A binder for the phosphocarrier protein HPr from Sporomusaceae had to cover a largely helical surface on which exposed aliphatic side chains lay beside polar side chains and backbone groups. Burying nonpolar surface is generally favorable, but any polar group covered along with it loses its water and needs a new partner.

The target sequence was: MIVEGILQNSSGFHIRPAQLFVEKANQFKASVTVRAGTGAAADGKSILGLMTLGLEFGARVVIETSGEDETAAAQSLLALMNSKFGEE

The starting design, a 93-residue minibinder, was: SAEEEALARSPENRRNKTYLRIAREFLEQVIREGRGRDARENMRRVIRVIRNFERTRNARAVAQVARDAERYFDRLGLGDEFRRRVRRSPLLQ

Structure prediction before any mutation:
């Protein structure tokens, strides 16, 4: 399953948003890949991977999920991003 | 919170930050030796990220990054060397 979103929180994928994303992703059995608009990709269950993508406010993010619960995983992760990770 | 501050001061968090310091220093050495040139830009980004976690008060995030570090080195083909470096470190005794 592939969904796209835009990082709308001012800190982008810094420490706390990355932690929240990984915690959510780990609730699902599906594999999770996060792709930057540059083409670089990281494991969506890795804080190091996510933060090294260099994704900031306004960046386009592709979330690709694969597995038994891939649809629920993709929808939950996109919703988390759209909620700005609880940031204002 | 009081719980988060207690974790930040814990021996466990100190060990995790020492583990991250070892990981960062190993990456710096790999770059100095000219190894992994096709991953050099990524390794530099990881070094900067690790430095942030060495300074943060967020002990839970530090622990998560520490657990991630071994997998990162495995992807670089450096996992065995990293594990040996950790095992031999007097800082983690």
């Amino acid at each position: 399953m592939i969904v796209e979103g835009i990082l709308q929180n001012s800190s982008g994928f810094h420490i706390r948003p990355a932690q929240l994303f990984v915690e959510k992703a780990n609730q699902f059995k599906a594999s999770v890949t996060v792709r930057a608009g540059t083409g670089a990709a990281a494991d969506g269950k890795s804080i190091l991977g996510l933060m090294t993508l260099g994704l900031e406010f306004g960046a386009r993010v592709v979330i690709e999920t694969s597995g038994e619960d891939e649809t629920a995983a993709a929808q939950s992760l996109l919703a988390l991003m759209n909620s700005k990770f609880g940031e204002e | 919170s009081a719980e988060e501050e207690a974790l930040a001061r814990s021996p466990e968090n100190r060990r995790n930050k020492t583990y991250l310091r070892i990981a960062r220093e190993f990456l710096e050495q790999v770059i100095r030796e000219g190894r992994g040139r096709d991953a050099r830009e990524n390794m530099r980004r990881v070094i900067r990220v690790i430095r942030n976690f060495e300074r943060t008060r967020n002990a839970r995030a530090v622990a998560q990054v520490a657990r991630d570090a071994e997998r990162y080195f495995d992807r670089l083909g450096l996992g065995d060397e990293f594990r040996r470096r950790v095992r031999r470190s007097p800082l983690l005794q």

The site comprised the target's helical residues I15, Q19, V22, I47, L48, G49, M51 and T52, together with H14, K45 and S46 in loops. From binder helix 3, V49 rested against target L48 and M51, and F53 against I15, I47 and M51. Binder N58, in the following loop, hydrogen-bonded to target Q19. From binder helix 4, A61 met target Q19, Q64 met I47, and V65 met I47 and L48, while D68 lay against S46 and L48 and hydrogen-bonded to the backbone of I47 and L48.

Each design was made from the best one so far, the incumbent, and compared with it. All structures and binding effects were computed predictions, not measurements.

## Design 1: D68V

The replacement D68V was predicted to be strongly deleterious. The aspartate on binder helix 4 had hydrogen-bonded to the backbone of target I47 and L48, and with valine no reliable complex was obtained. Backbone amides at the start of a helix often need an outside acceptor, which a carboxylate can supply and valine cannot.

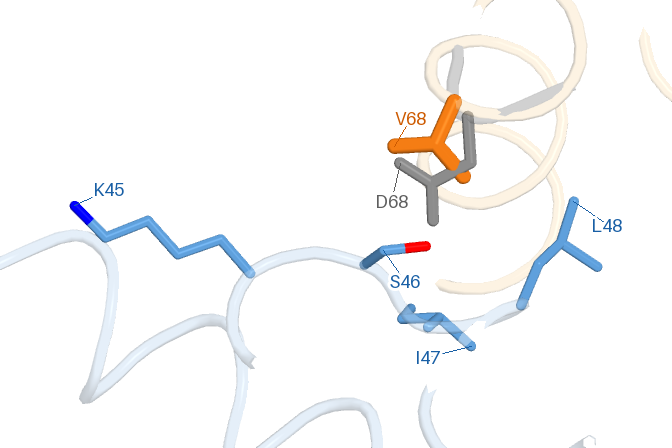
D68V laid onto the earlier design's pose, with the old side chain in gray, the new one in orange, and target K45, S46, I47 and L48 in blue. The close-ups each come from a single predicted structure, whose polar contacts are dashed; the text follows the consensus of the predictions, so the two can differ.

## Design 2: Q64K

With Q64K, the design underperformed the incumbent in silico. The glutamine on helix 4 had leaned on target I47, whereas the lysine variant could not be placed with confidence. A charge may have been unwelcome beside this nonpolar side chain.

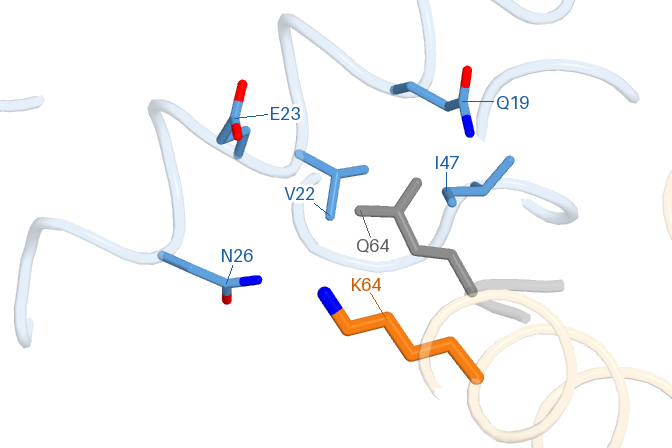
Q64K with target Q19, V22, E23, N26 and I47.

## Design 3: F53P

F53P was expected to give a weaker binder. The ring on helix 3 had spanned target I15, I47 and M51, and the proline variant had no dependable binding mode. Proline lacks a backbone amide hydrogen, so it may have distorted the helix as well as removing nonpolar surface.

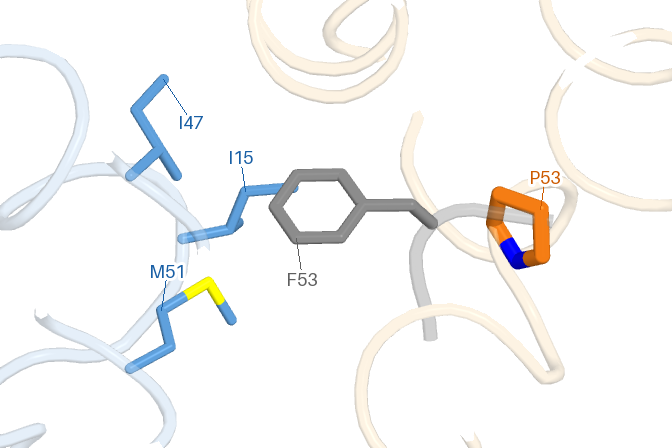
F53P with target I15, I47 and M51.

## Design 4: R45K

The design carrying R45K outperformed the starting sequence in silico by a wide margin and became the incumbent. At this helix 3 position, arginine and lysine alike only grazed target T52, and both are positively charged. These contacts did not explain the gain.

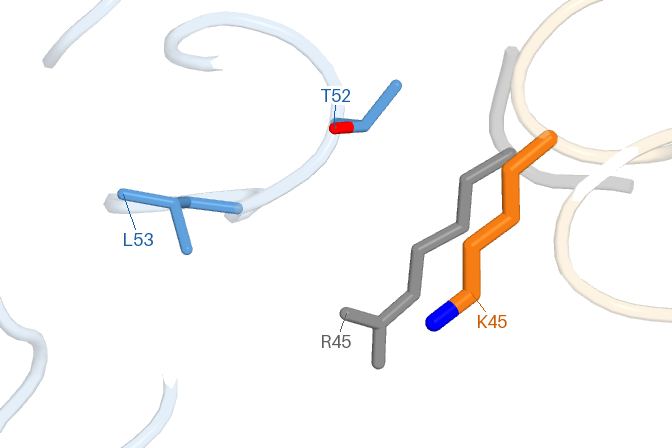
R45K beside target T52 and L53.

## Design 5: N58V/D68E

Together, N58V/D68E were predicted to be highly deleterious. In the incumbent, loop residue N58 touched target I15 and hydrogen-bonded to Q19, while D68 bonded to target S46 and the backbone of I47 and L48. The variant yielded no trustworthy complex. Valine could not have kept the side-chain bond to Q19, and glutamate lengthened the reach of the carboxylate, but their effects could not be separated.

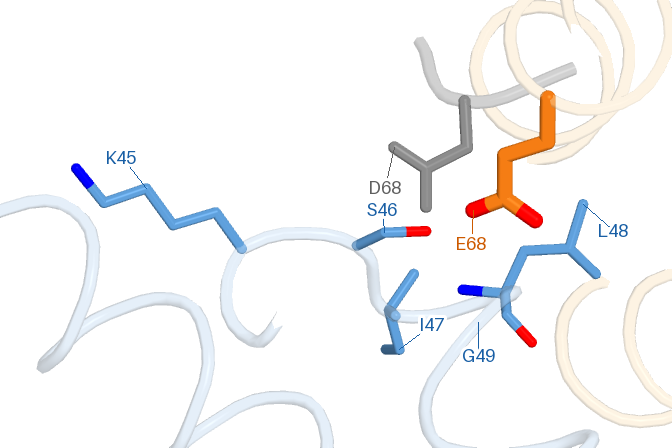
D68E laid onto the earlier design's pose, with target K45, S46, I47, L48 and G49.

## Design 6: A61V

A much weaker binder was expected from A61V. Alanine on helix 4 had sat against target Q19, whereas valine met I15. Binder N58 lost its hydrogen bond to Q19, binder F53 its contact with I47, and binder T56 its contact with I15. The branched side chain was probably too bulky here and displaced its neighbors.

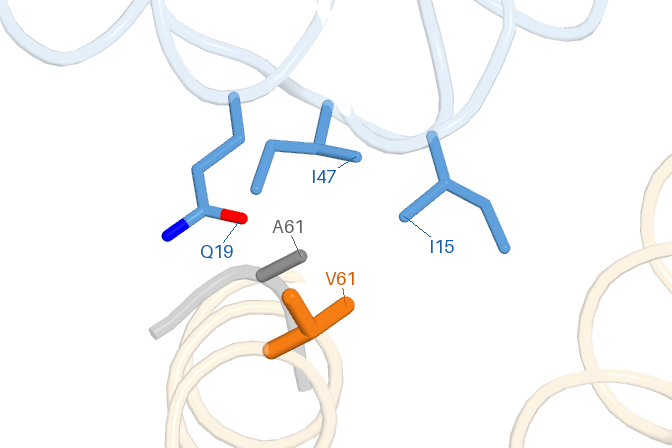
A61V with target I15, Q19 and I47.

## Design 7: N52L/D68Q

N52L/D68Q was predicted to be neutral and was not retained. On helix 3, leucine brushed target I15 and M51 as asparagine had, and also skimmed H14. Binder Q68 kept the hydrogen bonds to target S46 and the I47 backbone, but left L48 and bonded to the K45 backbone. This suggested that hydrogen bonding mattered more than charge at position 68, although the two replacements might have offset each other.

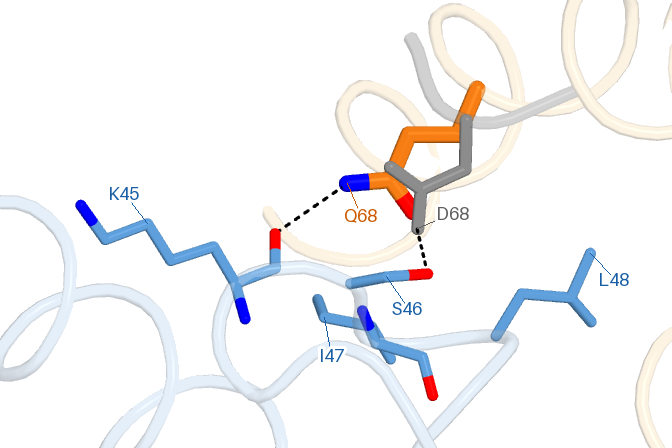
D68Q with target K45, S46, I47 and L48.

## Design 8: N52I

N52I was predicted to be beneficial and joined R45K in the incumbent. Where asparagine had made only glancing contact with target I15 and M51, isoleucine settled against I15. The better nonpolar match apparently outweighed the loss of contacts between binder T56 and target I15, and between binder Y72 and target L48.

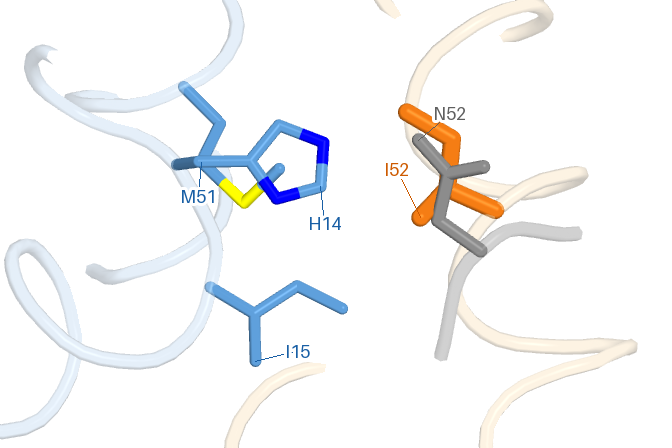
N52I with target H14, I15 and M51.

## Design 9: D68E/R71E

The D68E/R71E design outperformed the incumbent in silico, and both helix 4 replacements were carried forward. E68 preserved the hydrogen bonds to target S46 and the backbone of I47 and L48, and added packing against I47. Binder T56 also regained target I15. Position 71 had no persistent target contact before or after, although reversing its charge could have acted at a distance. Neither replacement could be credited alone, but glutamate was evidently acceptable at position 68 in this background, which cast suspicion on N58V in design 5.

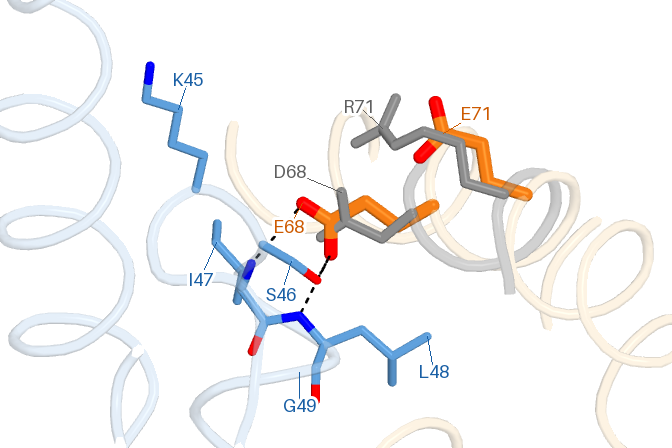
D68E/R71E with target K45, S46, I47, L48 and G49.

## Design 10: V46H

V46H performed on a par with the incumbent in silico and was not adopted. Histidine on helix 3 kept valine's contact with target L48 and also reached T52, as binder V49 now did. The wider footprint brought no predicted advantage.

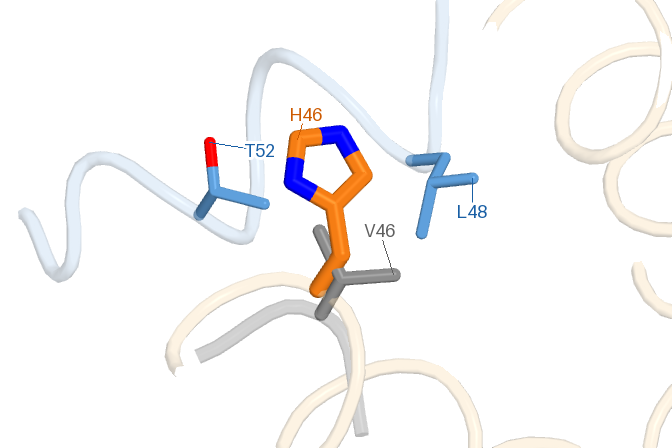
V46H beside target L48 and T52.

## Design 11: E68P

The E68P variant was expected to be a far weaker binder. No convincing arrangement replaced the one in which glutamate had bonded to target S46 and the backbone of I47 and L48. Proline offered no side-chain acceptor and may also have bent binder helix 4.

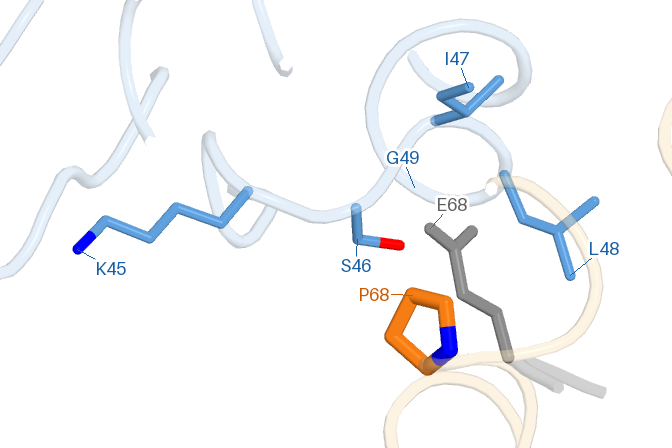
E68P laid onto the earlier design's pose, with target K45, S46, I47, L48 and G49.

## Design 12: V46L

V46L was predicted to be deleterious. Like histidine, leucine retained target L48 and added T52, and binder V49 again gained T52. Both larger residues thus extended the interface without improving the design, and the contacts did not reveal why leucine fared worse.

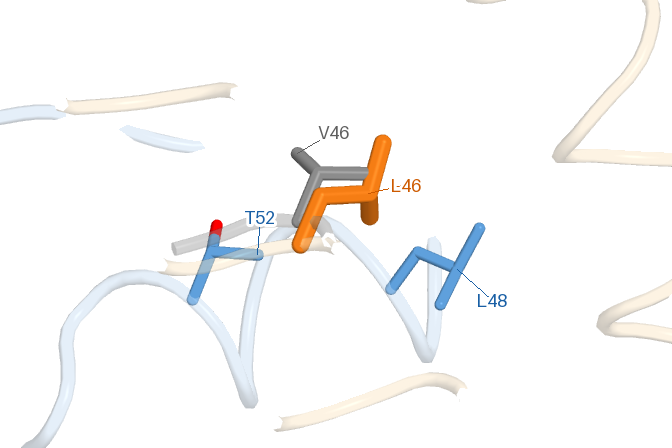
V46L beside target L48 and T52.

## Design 13: Q64I

In silico, Q64I underperformed severely. Glutamine had lain against target I47, but isoleucine found no lasting contact, and neighboring binder V65 lost target L48. A residue branched close to the backbone may have fitted poorly here. Since lysine had also been unfavorable, the position seemed to suit a side chain both flexible and uncharged.

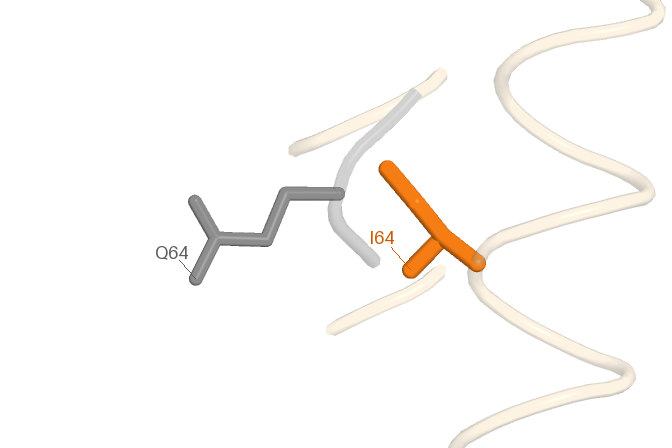
Q64I, with the old binder laid onto the new pose and no target residue near enough to be drawn.

## Design 14: F53V

The effect of F53V was predicted to be neutral, and phenylalanine stayed. Valine held target I15 and M51 but no longer reached I47, and binder I52 lost the contact with M51 that it made in the incumbent. An aromatic ring therefore appeared dispensable, and the earlier cost of proline more likely arose from its backbone than from its size.

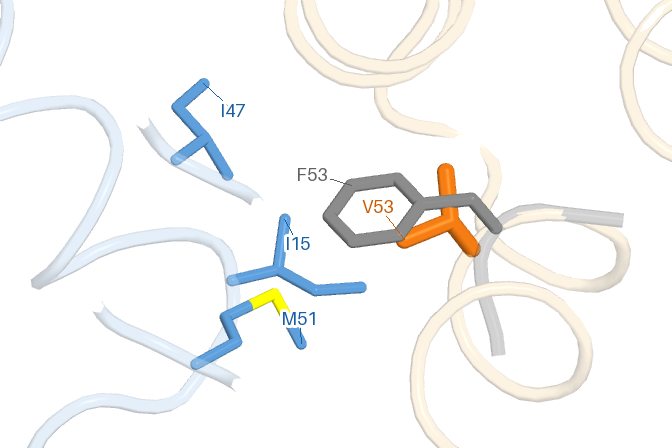
F53V with target I15, I47 and M51.

## Design 15: E68L

E68L was predicted to be severely deleterious. Leucine approached glutamate in size but could not reproduce its hydrogen bonds to target S46, I47 and L48, and the placement of the binder became uncertain. As with valine and proline, the likely cause was that polar target groups were left without a partner.

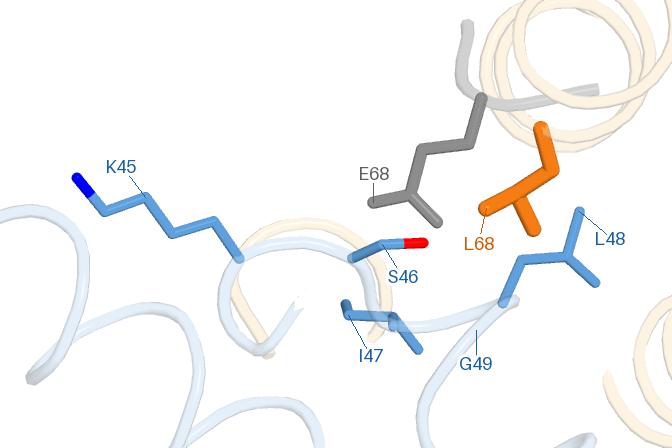
E68L laid onto the earlier design's pose, with target K45, S46, I47, L48 and G49.

## Design 16: R60Y

The R60Y design was expected to be a weaker binder. Arginine and tyrosine at this helix 4 position both made only marginal contact with target Q19, but binder I52 lost target M51 and binder V65 lost L48. The penalty may have come from a small shift across the interface.

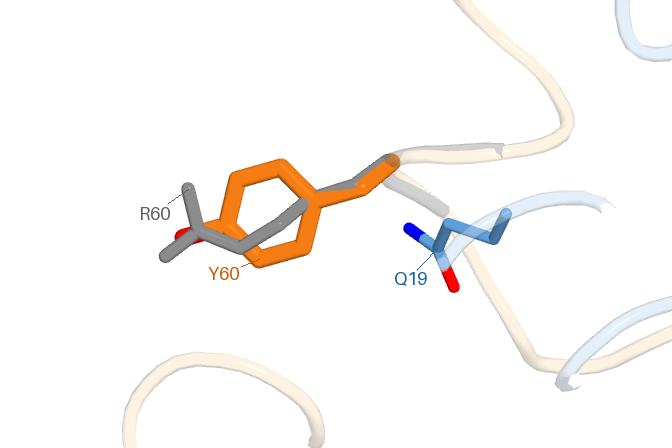
R60Y beside target Q19.

## The resulting interface

The best design overall was design 9, which carried R45K/N52I/D68E/R71E. It far outperformed the start in silico, and its interface was predicted with confidence.

Its sequence was: SAEEEALARSPENRRNKTYLRIAREFLEQVIREGRGRDARENMRKVIRVIRIFERTRNARAVAQVAREAEEYFDRLGLGDEFRRRVRRSPLLQ

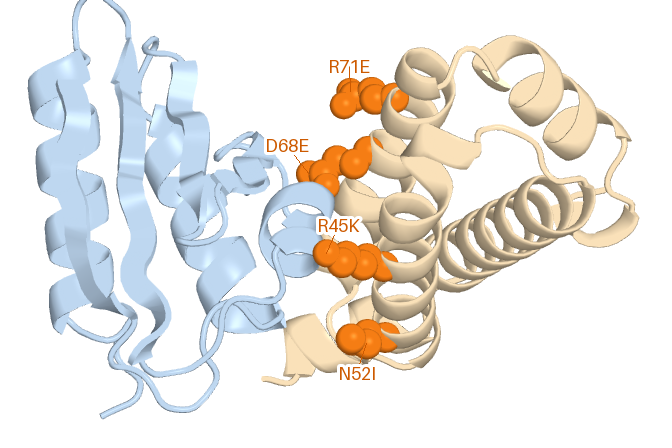
The whole final complex, with the target in pale blue, the binder in pale orange, and the side chains of R45K/N52I/D68E/R71E as orange spheres.

The predictions favored, most consistently, a hydrogen-bond acceptor at binder position 68, facing target S46 and the backbone of I47 and L48. Glutamate and aspartate served, as did glutamine in one paired design. Beside this anchor they favored nonpolar cover for target I15, I47, L48 and M51, supplied by binder V46, V49, I52, F53 and V65, with valine also tolerated at 53. Binder N58 was best left as a polar partner for target Q19, position 61 small, and position 64 as glutamine. Lysine was preferred to arginine at 45, for reasons that remained unclear.

On the binder, the predictions argued against nonpolar residues at 68, proline in the contacting helices, added bulk at 61, lysine or isoleucine at 64, and tyrosine at 60. Enlarging position 46 to reach target T52 was at best neutral.